A binder for this site has to cover exposed aromatic and aliphatic side chains while accommodating the charged groups and bare loop backbone that lie beside them. The target was a mycothiol-dependent maleylpyruvate isomerase metal-binding domain-containing protein from Actinomycetota, and the sequence used may be one domain of it. Every structure and every verdict on binding here came from computation, not from experiment.

Target sequence: MELKELLVVAEEAGRSLIDSAEKDLDANVPKCPEWNNSELLNHLKMVWWFSAAQISAGDQNERAVPSDEMKDSPLDQLEHLLDAFQINDFSSPCWSWTSNKTVGFWVRRMAHENTVHNWDAEGALGTHSPISTLLALDGIEEKLGLLKSDADFPNTSIHLHCTDCGGEWILSTSSGELEIKREHGKADAAVKGKAEDILLYLWGRGQENLECFGDEETINNWSSIGP

Starting binder sequence: MPEFLRFMVLAAFRALLNNARAEIRRKGGLTPKEARKLRSKFRRQLIQFVNRNYILLIEYMDEVKEYMKEAMRAADELIAAALGKRKPN

Predicted structure:
């Protein structure tokens, strides 16, 4: 997806998650069992505050420590971040932990951060709006690009197979290094389903809507991967 | 790590530990199989929380890993105390 489209997603998903969470601040978030919606919103405020600080500092070499106060409301903090996106070019330099050290990195990161957490906030209310196949596919590729090769990965392989688009990946480790192949193939386990459900699986929201093949522990362990 | 991040991590780990404690109470104790499943589930929940907060925590992973070890020790103590204890019928 284009960065202009992802910026629209970041705004729309951000506003929607605030609306959903504020309908019942005390509701537990089923897929983030440590949080209610109030705590989910506080997490998002901190993330938006931190992201805006990186963009404002414009230092690709050094992570900025936020020096301003967080806004009192989630909506004010979201608008502060969106303003930072609007007044900068996507190619403007800023810190990130990846090789992509631009404002565009944070636009894409916030599009998917807000999308998945909007799904979480809706889940606390007992519902879920669909995530489009195109957006979910972009989110899968973004997640895979965030992984560090030296992270603690399962010593197994998994095949991820989208049924609603051409997305296929084999994730494997060899000698402690992650390898990602964009192909169909044999693995120790497999998950198959809509791109939306594969995105959510990769972010630890479970595999209830996926067709799973192979060892259950392997499937569970790949749902917990991170840097 | 900044104090607000430390409070966030510790509060989340306490909430997850309280959830594990509540599960043990509902079961009235644990069989060895239930103990292994609960421990594995708790460990996954810690990892999933850290990965959701990766943006904020990436610079502080050495400290986060120590807090995870402490949370696992606390969970192991709860599980050990609950092993073989079942409510009478």
């Amino acid at each position: 997806m284009e960065l202009k489209e992802l910026l629209v997603v970041a705004e729309e998903a951000g506003r929607s998650l605030i609306d959903s969470a504020e309908k019942d601040l005390d509701a537990n978030v089923p897929k983030c069992p440590e949080w209610n919606n109030s705590e989910l919103l506080n997490h998002l405020k901190m993330v938006w505050w931190f992201s805006a600080a990186q963009i404002s500092a414009g230092d690709q070499n050094e992570r900025a420590v936020p020096s301003d106060e967080m806004k009192d409301s989630p909506l004010d903090q979201l608008e502060h971040l969106l303003d930072a996106f609007q007044i900068n070019d996507f190619s403007s330099p800023c810190w990130s932990w990846t090789s992509n050290k631009t404002v565009g990195f944070w636009v894409r990161r916030m599009a998917h951060e807000n999308t998945v957490h909007n799904w979480d906030a809706e889940g606390a209310l007992g519902t879920h709006s669909p995530i489009s196949t195109l957006l979910a596919l972009d989110g899968i590729e973004e997640k895979l690009g965030l992984l560090k090769s030296d992270a603690d990965f399962p010593n197994t392989s998994i095949h991820l197979h989208c049924t609603d688009c051409g997305g296929e990946w084999i994730l494997s480790t060899s000698s402690g290094e992650l390898e990602i192949k964009r192909e169909h193939g044999k693995a120790d386990a497999a998950v198959k389903g809509k791109a939306e459900d594969i995105l959510l699986y990769l972010w630890g929201r479970g595999q209830e809507n996926l067709e799973c093949f192979g060892d259950e522990e392997t499937i569970n362990n790949w749902s917990s991967i991170g840097p | 790590m900044p104090e607000f991040l430390r409070f966030m991590v510790l509060a989340a780990f306490r909430a997850l530990l309280n959830n594990a404690r509540a599960e043990i109470r509902r079961k009235g104790g644990l069989t060895p199989k239930e103990a292994r499943k609960l421990r594995s589930k708790f460990r996954r929940q810690l990892i999933q929380f850290v990965n959701r907060n990766y943006i904020l925590l990436i610079e502080y992973m050495d400290e986060v890993k120590e807090y995870m070890k402490e949370a696992m020790r606390a969970a192991d103590e709860l599980i050990a105390a609950a092993l073989g204890k079942r409510k009478p019928n």

The binder was an 89-residue minibinder that met the target mainly through two helices. Its first helix lay against the target's Pro33, Glu34, Met46 and Trp49. Its second ran from the target's Asn220 and Ser224, past Trp35, to an aromatic cluster of Phe50, Trp97 and Trp106. Each mutant was made from the running best and compared with it.

## Mutant 1: position 48

Leucine in place of Gln48 was predicted to improve binding. On the binder's second helix, the glutamine had made a hydrogen bond to the backbone of the target's Gly204. Leucine gave up that bond and rested against both Gly204 and Ser224, so nonpolar contact seemed to be the better trade in this background. The mutant became the running best.

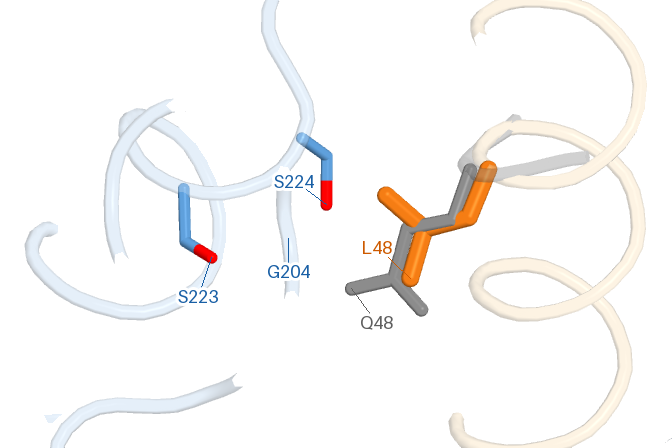
Leucine (orange) in place of the binder's Gln48 (gray), with the target's Gly204, Ser223 and Ser224 in blue. These views use one predicted model apiece and draw its polar contacts as dashes; the text counts only contacts that most of the models share.

## Mutant 2: position 49

With isoleucine in place of Phe49, predicted binding was about the same. The ring on the second helix had touched the target's Glu34 and Trp35, whereas isoleucine reached only Glu34, and the binder's Met8, Ala15 and Leu16 also lost contacts. New polar links from its Ser40, Arg43 and Arg44 to the target's Glu217 and Asp152 may have compensated. Phe49 stayed.

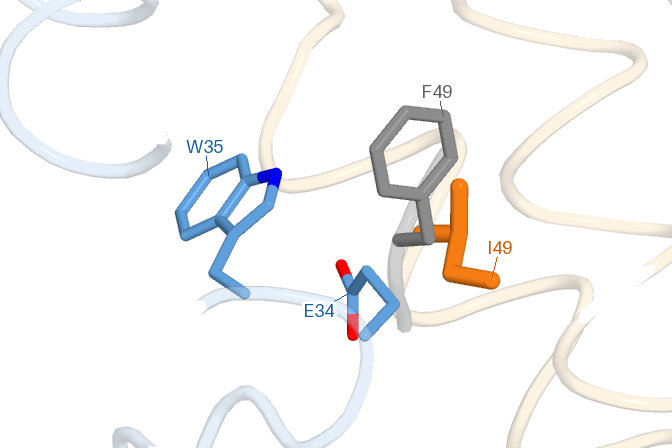
Isoleucine in place of Phe49, beside the target's Glu34 and Trp35.

## Mutant 3: position 16

Arginine in place of Leu16 was predicted to impair binding severely. This first-helix leucine had covered the target's Pro33 and Glu34. Arginine formed a salt bridge with Glu34 but left the proline, while the binder's Met8, Ala12 and Ala15 lost their contacts. The charge pair apparently could not repay the loosening along the helix, and the mutation was dropped.

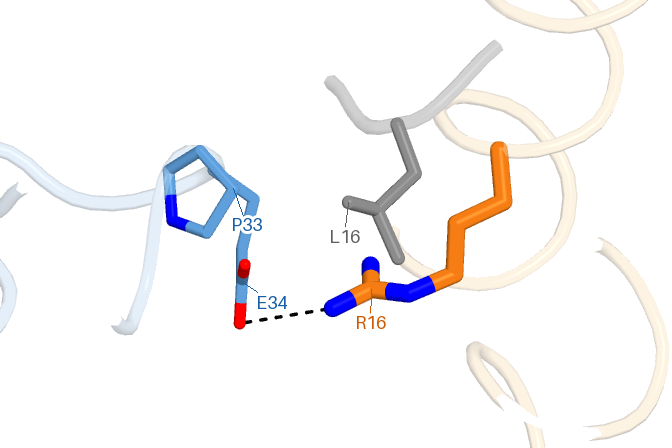
Arginine in place of Leu16, with the target's Pro33 and Glu34.

## Mutant 4: position 16

Lysine in place of Leu16 was also predicted to impair binding by a large margin. It too paired with the target's Glu34 and lost Pro33, and the same first-helix contacts disappeared, although the binder's Arg43 gained a salt bridge to the target's Asp152. The two mutants suggested that this spot needed nonpolar cover more than a countercharge. Leu16 was retained.

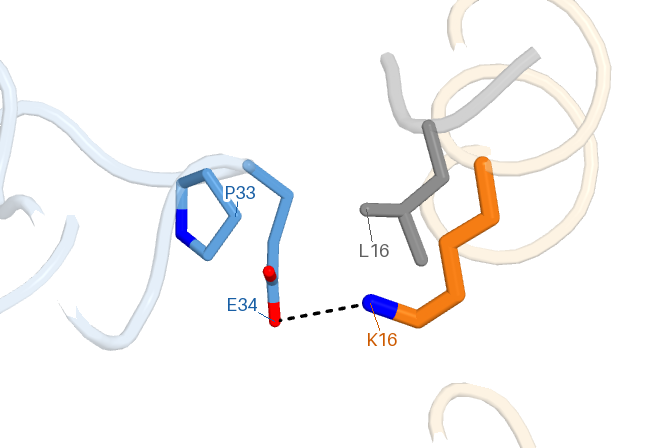
Lysine in place of Leu16, with the target's Pro33 and Glu34.

## Mutant 5: positions 52 and 55

Serine in place of Arg52, with tryptophan in place of Ile55, left predicted binding essentially unchanged. Serine surrendered the arginine's salt bridge to the target's Glu34, its hydrogen bond to the Lys31 backbone and its contact with Cys32 and Trp35. One turn along the second helix, tryptophan kept the isoleucine's partners and added the target's Val47 and Glu113. A loss and a gain may have cancelled, and neither mutation was kept.

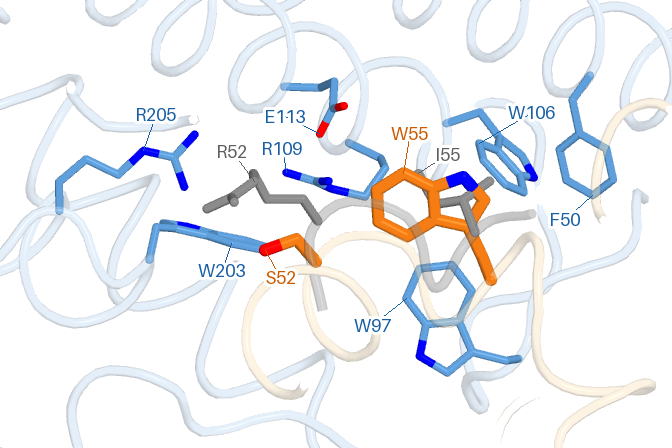
Tryptophan in place of Ile55 and serine in place of Arg52, among target residues including Phe50, Trp97, Trp106 and Arg205.

## Mutant 6: positions 54 and 58

Alanine in place of Tyr54 and leucine in place of Ile58 made no appreciable difference to predicted binding. Near the end of the second helix, alanine still touched the target's Pro227, and leucine still met Trp97. The tyrosine ring therefore looked dispensable in this pairing. The running best did not change.

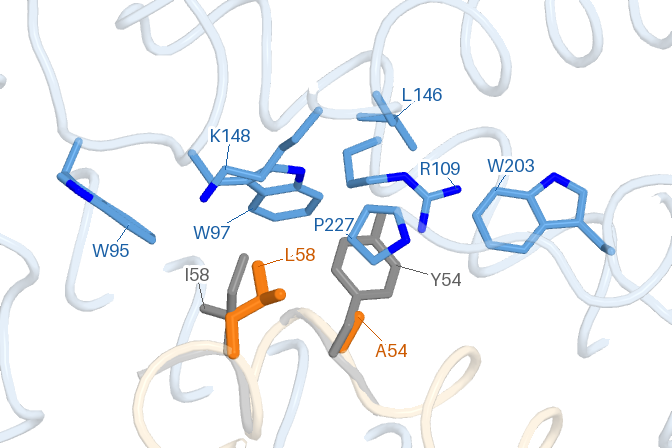
Leucine in place of Ile58 and alanine in place of Tyr54, near target residues including Trp95, Trp97 and Pro227.

## Mutant 7: position 55

Tyrosine in place of Ile55 was predicted neither to improve nor to impair binding. It kept the target's Trp97 and Trp106 but lost Phe50 and Arg109, while the binder's Arg44 gained a hydrogen bond to the backbone of the target's Asn220. The aromatic cluster seemed to accept a larger side chain without rewarding it, and Ile55 remained.

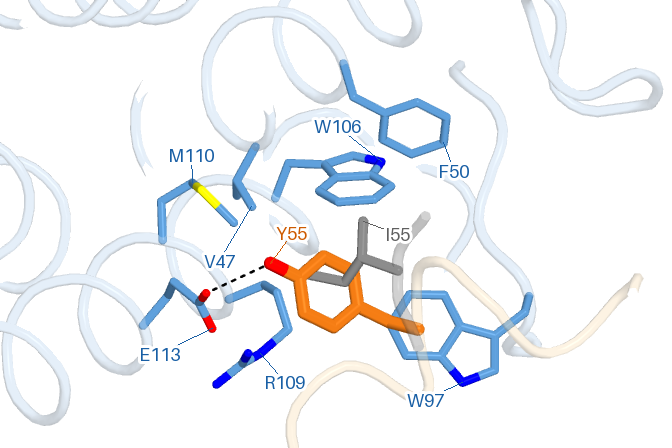
Tyrosine in place of Ile55, with target residues including Phe50, Trp97, Trp106 and Arg109.

## Mutant 8: positions 54 and 56

Together, methionine in place of Tyr54 and tryptophan in place of Leu56 were predicted to impair binding greatly. Both kept their target partners, Pro227 for the methionine and Met46, Val47 and Phe50 for the tryptophan. However, the binder's Phe4 parted from the target's Trp49, and its Met8 from Met46. The bulky indole may have crowded the first helix away, though it was not tested alone. Both mutations were discarded.

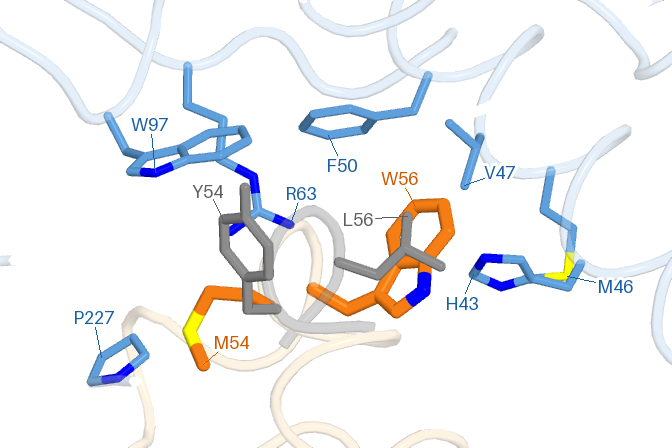
Tryptophan in place of Leu56 and methionine in place of Tyr54, with target residues including Met46, Val47, Phe50 and Pro227.

## Mutant 9: positions 44 and 54

The mutant with serine in place of Arg44 and glutamine in place of Tyr54 was predicted to impair binding. From the second helix, arginine had hydrogen-bonded to the target's Ser223 and Ser224, whereas serine found no lasting partner. Glutamine kept the target's Pro227 and added Trp97 and a bond to the Leu146 backbone. The visible loss was at position 44, but the effects could not be separated, and the pair was set aside.

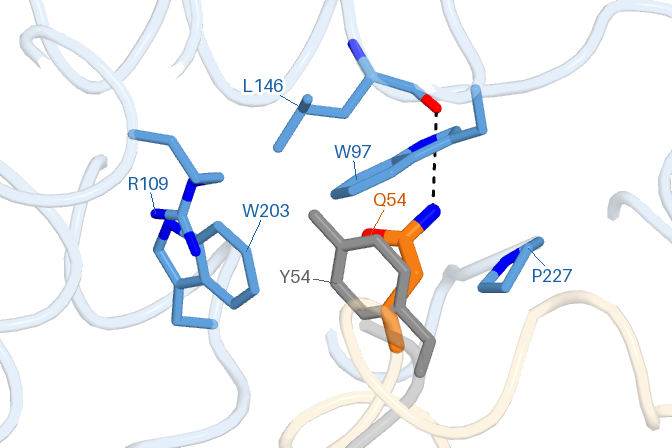
Glutamine in place of Tyr54, near target residues including Trp97, Leu146 and Pro227.

## Mutant 10: positions 53 and 77

Serine in place of Asn53, combined with alanine in place of Glu77, was predicted to improve binding. The second-helix asparagine had hydrogen-bonded to the target's His43, while serine only grazed His43 and Trp35. Position 77, on the third helix, had no stable contact with the target before or after. These contacts did not explain the gain. Both mutations entered the running best.

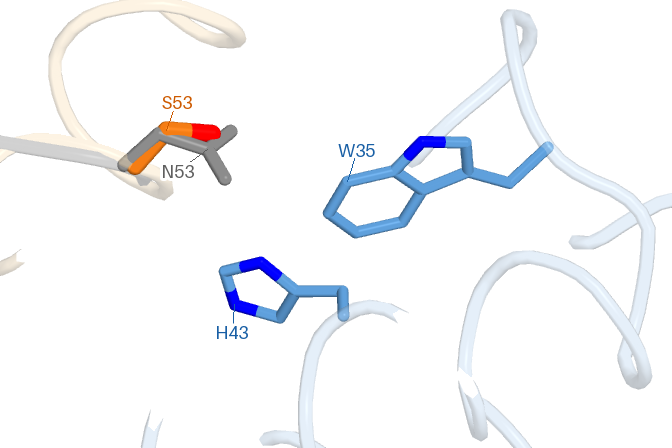
Serine in place of Asn53, beside the target's Trp35 and His43.

## Mutant 11: positions 48 and 49

Valine in place of Leu48 and tryptophan in place of Phe49 were predicted to impair binding sharply. Valine still met the target's Gly204 and Ser224, and tryptophan still met Glu34 and Trp35. Around them, the binder's Ala12 lost Glu34, and its Leu16 and Gln45 lost Pro33. The larger ring may have wedged this target loop away, or the beta-branched valine may have suited the helix poorly. Neither was carried forward.

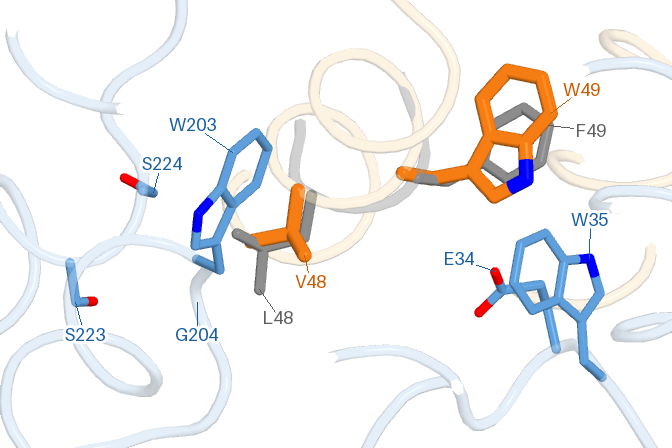
Valine in place of Leu48 and tryptophan in place of Phe49, with target residues including Glu34, Trp35, Gly204 and Ser224.

## Mutant 12: positions 4 and 49

Pairing leucine in place of Phe4 with arginine in place of Phe49 was predicted to impair binding. On the first helix, leucine held the target's Met46 but missed Trp49. Arginine formed a salt bridge with the target's Glu34 but left Trp35, and the binder's Ala12, Ala15 and Leu16 lost contacts with that loop. New polar links to the target's Glu217 and Asp152 apparently did not make up for the lost packing. The running best stood.

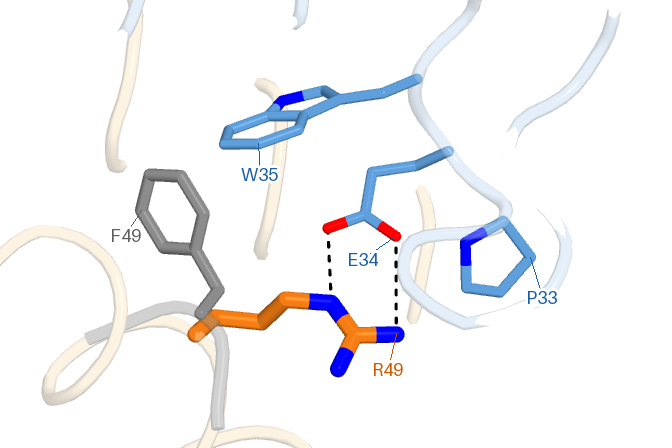
Arginine in place of Phe49, with the target's Pro33, Glu34 and Trp35.

## Mutant 13: positions 8 and 49

Tyrosine in place of Met8 and histidine in place of Phe49 were predicted to improve binding. Methionine had touched only the target's Met46, whereas tyrosine also reached from the first helix to Trp35 and His43, hydrogen-bonding to the latter. The new histidine preserved ring contact with the target's Glu34 and Trp35 and added a hydrogen bond to Glu34. Either could have helped by adding a polar bond without sacrificing packing. This mutant became the running best.

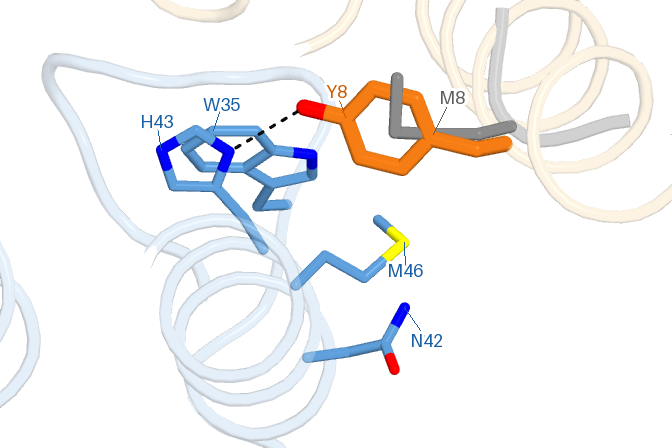
Tyrosine in place of Met8, with the target's Trp35, Asn42, His43 and Met46.

## Mutant 14: positions 48 and 49

With glutamine in place of Leu48 and phenylalanine in place of His49, predicted binding held about level. Glutamine touched the target's Gly204 but not Ser224, and phenylalanine lay against Glu34 and Trp35 without the hydrogen bond. That bond thus appeared inessential. Leu48 and His49 stayed in the running best.

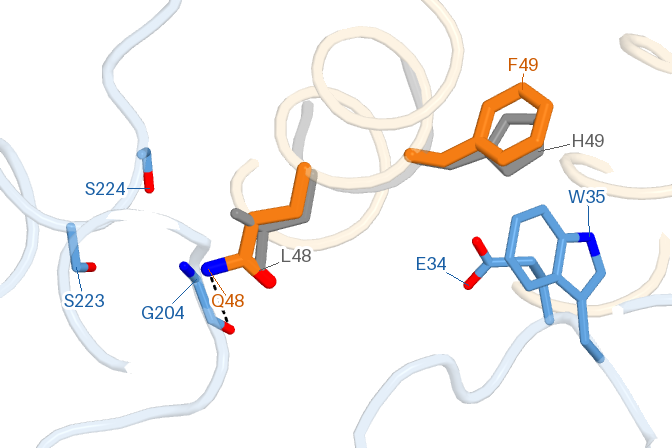
Glutamine in place of Leu48 and phenylalanine in place of His49, near target residues including Glu34, Trp35, Gly204 and Ser224.

## Mutant 15: position 48

On its own, glutamine in place of Leu48 had little effect on predicted binding. Here it lay against the target's Gly204 and Ser224 as leucine did, although the binder's Arg44 lost its bond to Ser223. The advantage of leucine in mutant 1 therefore seemed to depend on the surrounding sequence. The reversion was not adopted.

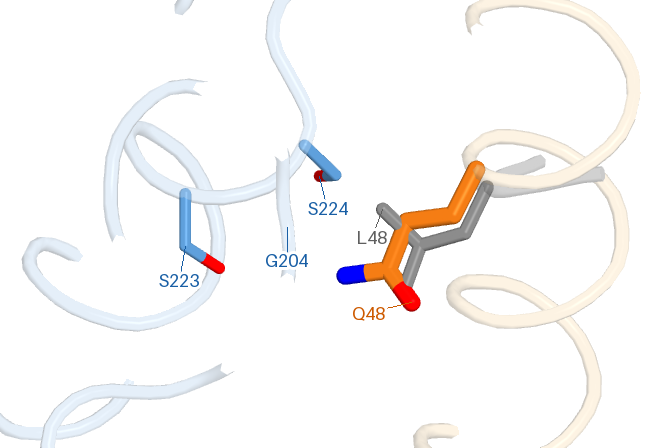
Glutamine in place of Leu48, beside the target's Gly204, Ser223 and Ser224.

## Mutant 16: positions 8 and 44

Glutamate in place of Tyr8, along with leucine in place of Arg44, was predicted to leave binding much as it was. Glutamate kept only the target's Met46, losing Trp35 and His43, and leucine merely brushed the region where arginine had bonded to Asn220 and Ser223. The contacts did not account for this tolerance, which cautioned against crediting Tyr8 alone for mutant 13 or blaming the loss of Arg44 alone for mutant 9. Neither mutation was kept.

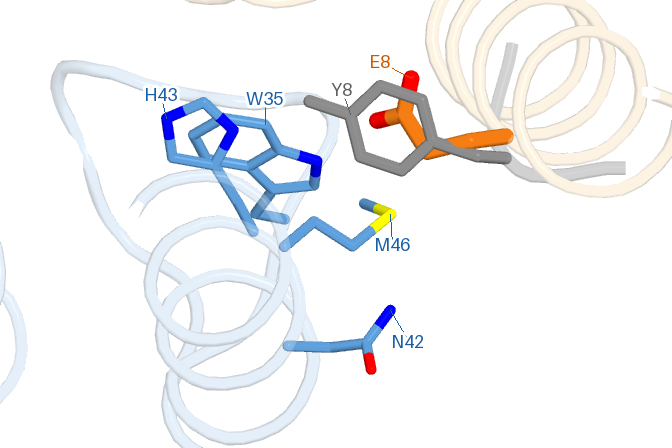
Glutamate in place of Tyr8, with the target's Trp35, Asn42, His43 and Met46.

## Mutant 17: positions 49 and 59

Phenylalanine in place of His49 and aspartate in place of Glu59 produced no clear change in predicted binding. Phenylalanine again covered the target's Glu34 and Trp35 without a hydrogen bond. In the loop after the second helix, aspartate added a salt bridge to the target's Arg63, while the binder's Ile55 lost Arg109. These exchanges may have been minor or offsetting, and the running best was left alone.

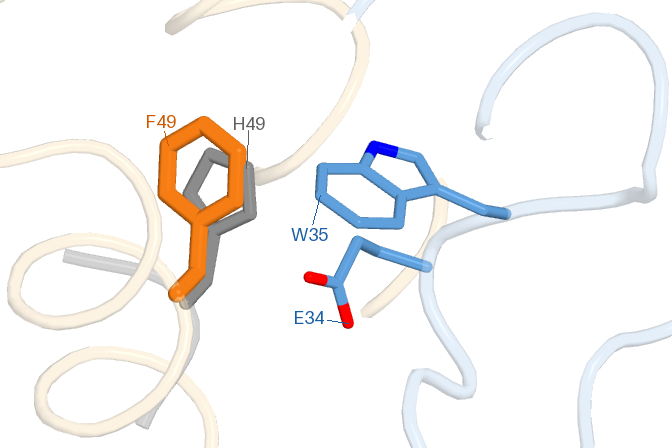
Phenylalanine in place of His49, beside the target's Glu34 and Trp35.

## The overall best and what the target favored

Mutant 13 was the overall best, with far better predicted binding than the start and a confidently modelled interface. It carried tyrosine in place of Met8, leucine in place of Gln48, histidine in place of Phe49, serine in place of Asn53 and alanine in place of Glu77.

Final binder sequence: MPEFLRFYVLAAFRALLNNARAEIRRKGGLTPKEARKLRSKFRRQLILHVNRSYILLIEYMDEVKEYMKEAMRAADALIAAALGKRKPN

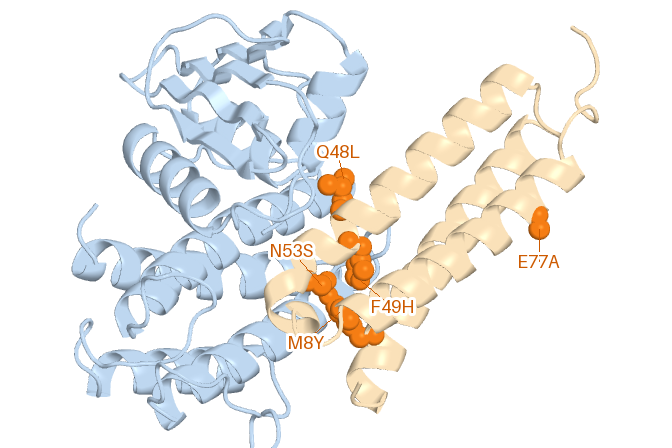
The whole final complex, with the target in pale blue, the binder in pale orange and the side chains that differ from the start as orange spheres.

Above all, the predictions favored close cover of the target's loop from Pro33 to Trp35. The binder supplied it with a nonpolar Leu16, small alanines at 12 and 15, and a medium-sized side chain at 49, where histidine and isoleucine each fared much like phenylalanine. The binder's Asn19 and Arg52 added hydrogen bonds to the nearby target backbone. Its Phe4, Tyr8 and Leu56 gathered around the target's Met46, and its hydrophobic Ile55 and Ile58 met the aromatic cluster.

Leucine at binder position 48 was favored in one background and neutral in another. Ser53 with Ala77, and Tyr8 with His49, were supported only as pairs. Positions 8, 44, 52, 54, 55, 58 and 59 each tolerated a substitution, mostly alongside a second mutation.

The predictions argued most directly against a long cationic side chain at binder position 16, even with a salt bridge to the target's Glu34. Tryptophan at 49 or 56 and arginine at 49 were also suspect, though each was seen only in a double mutant. All of these unfavorable designs lost first-helix contacts, so the predictions favored adding polar bonds only where that helix stayed seated against the target.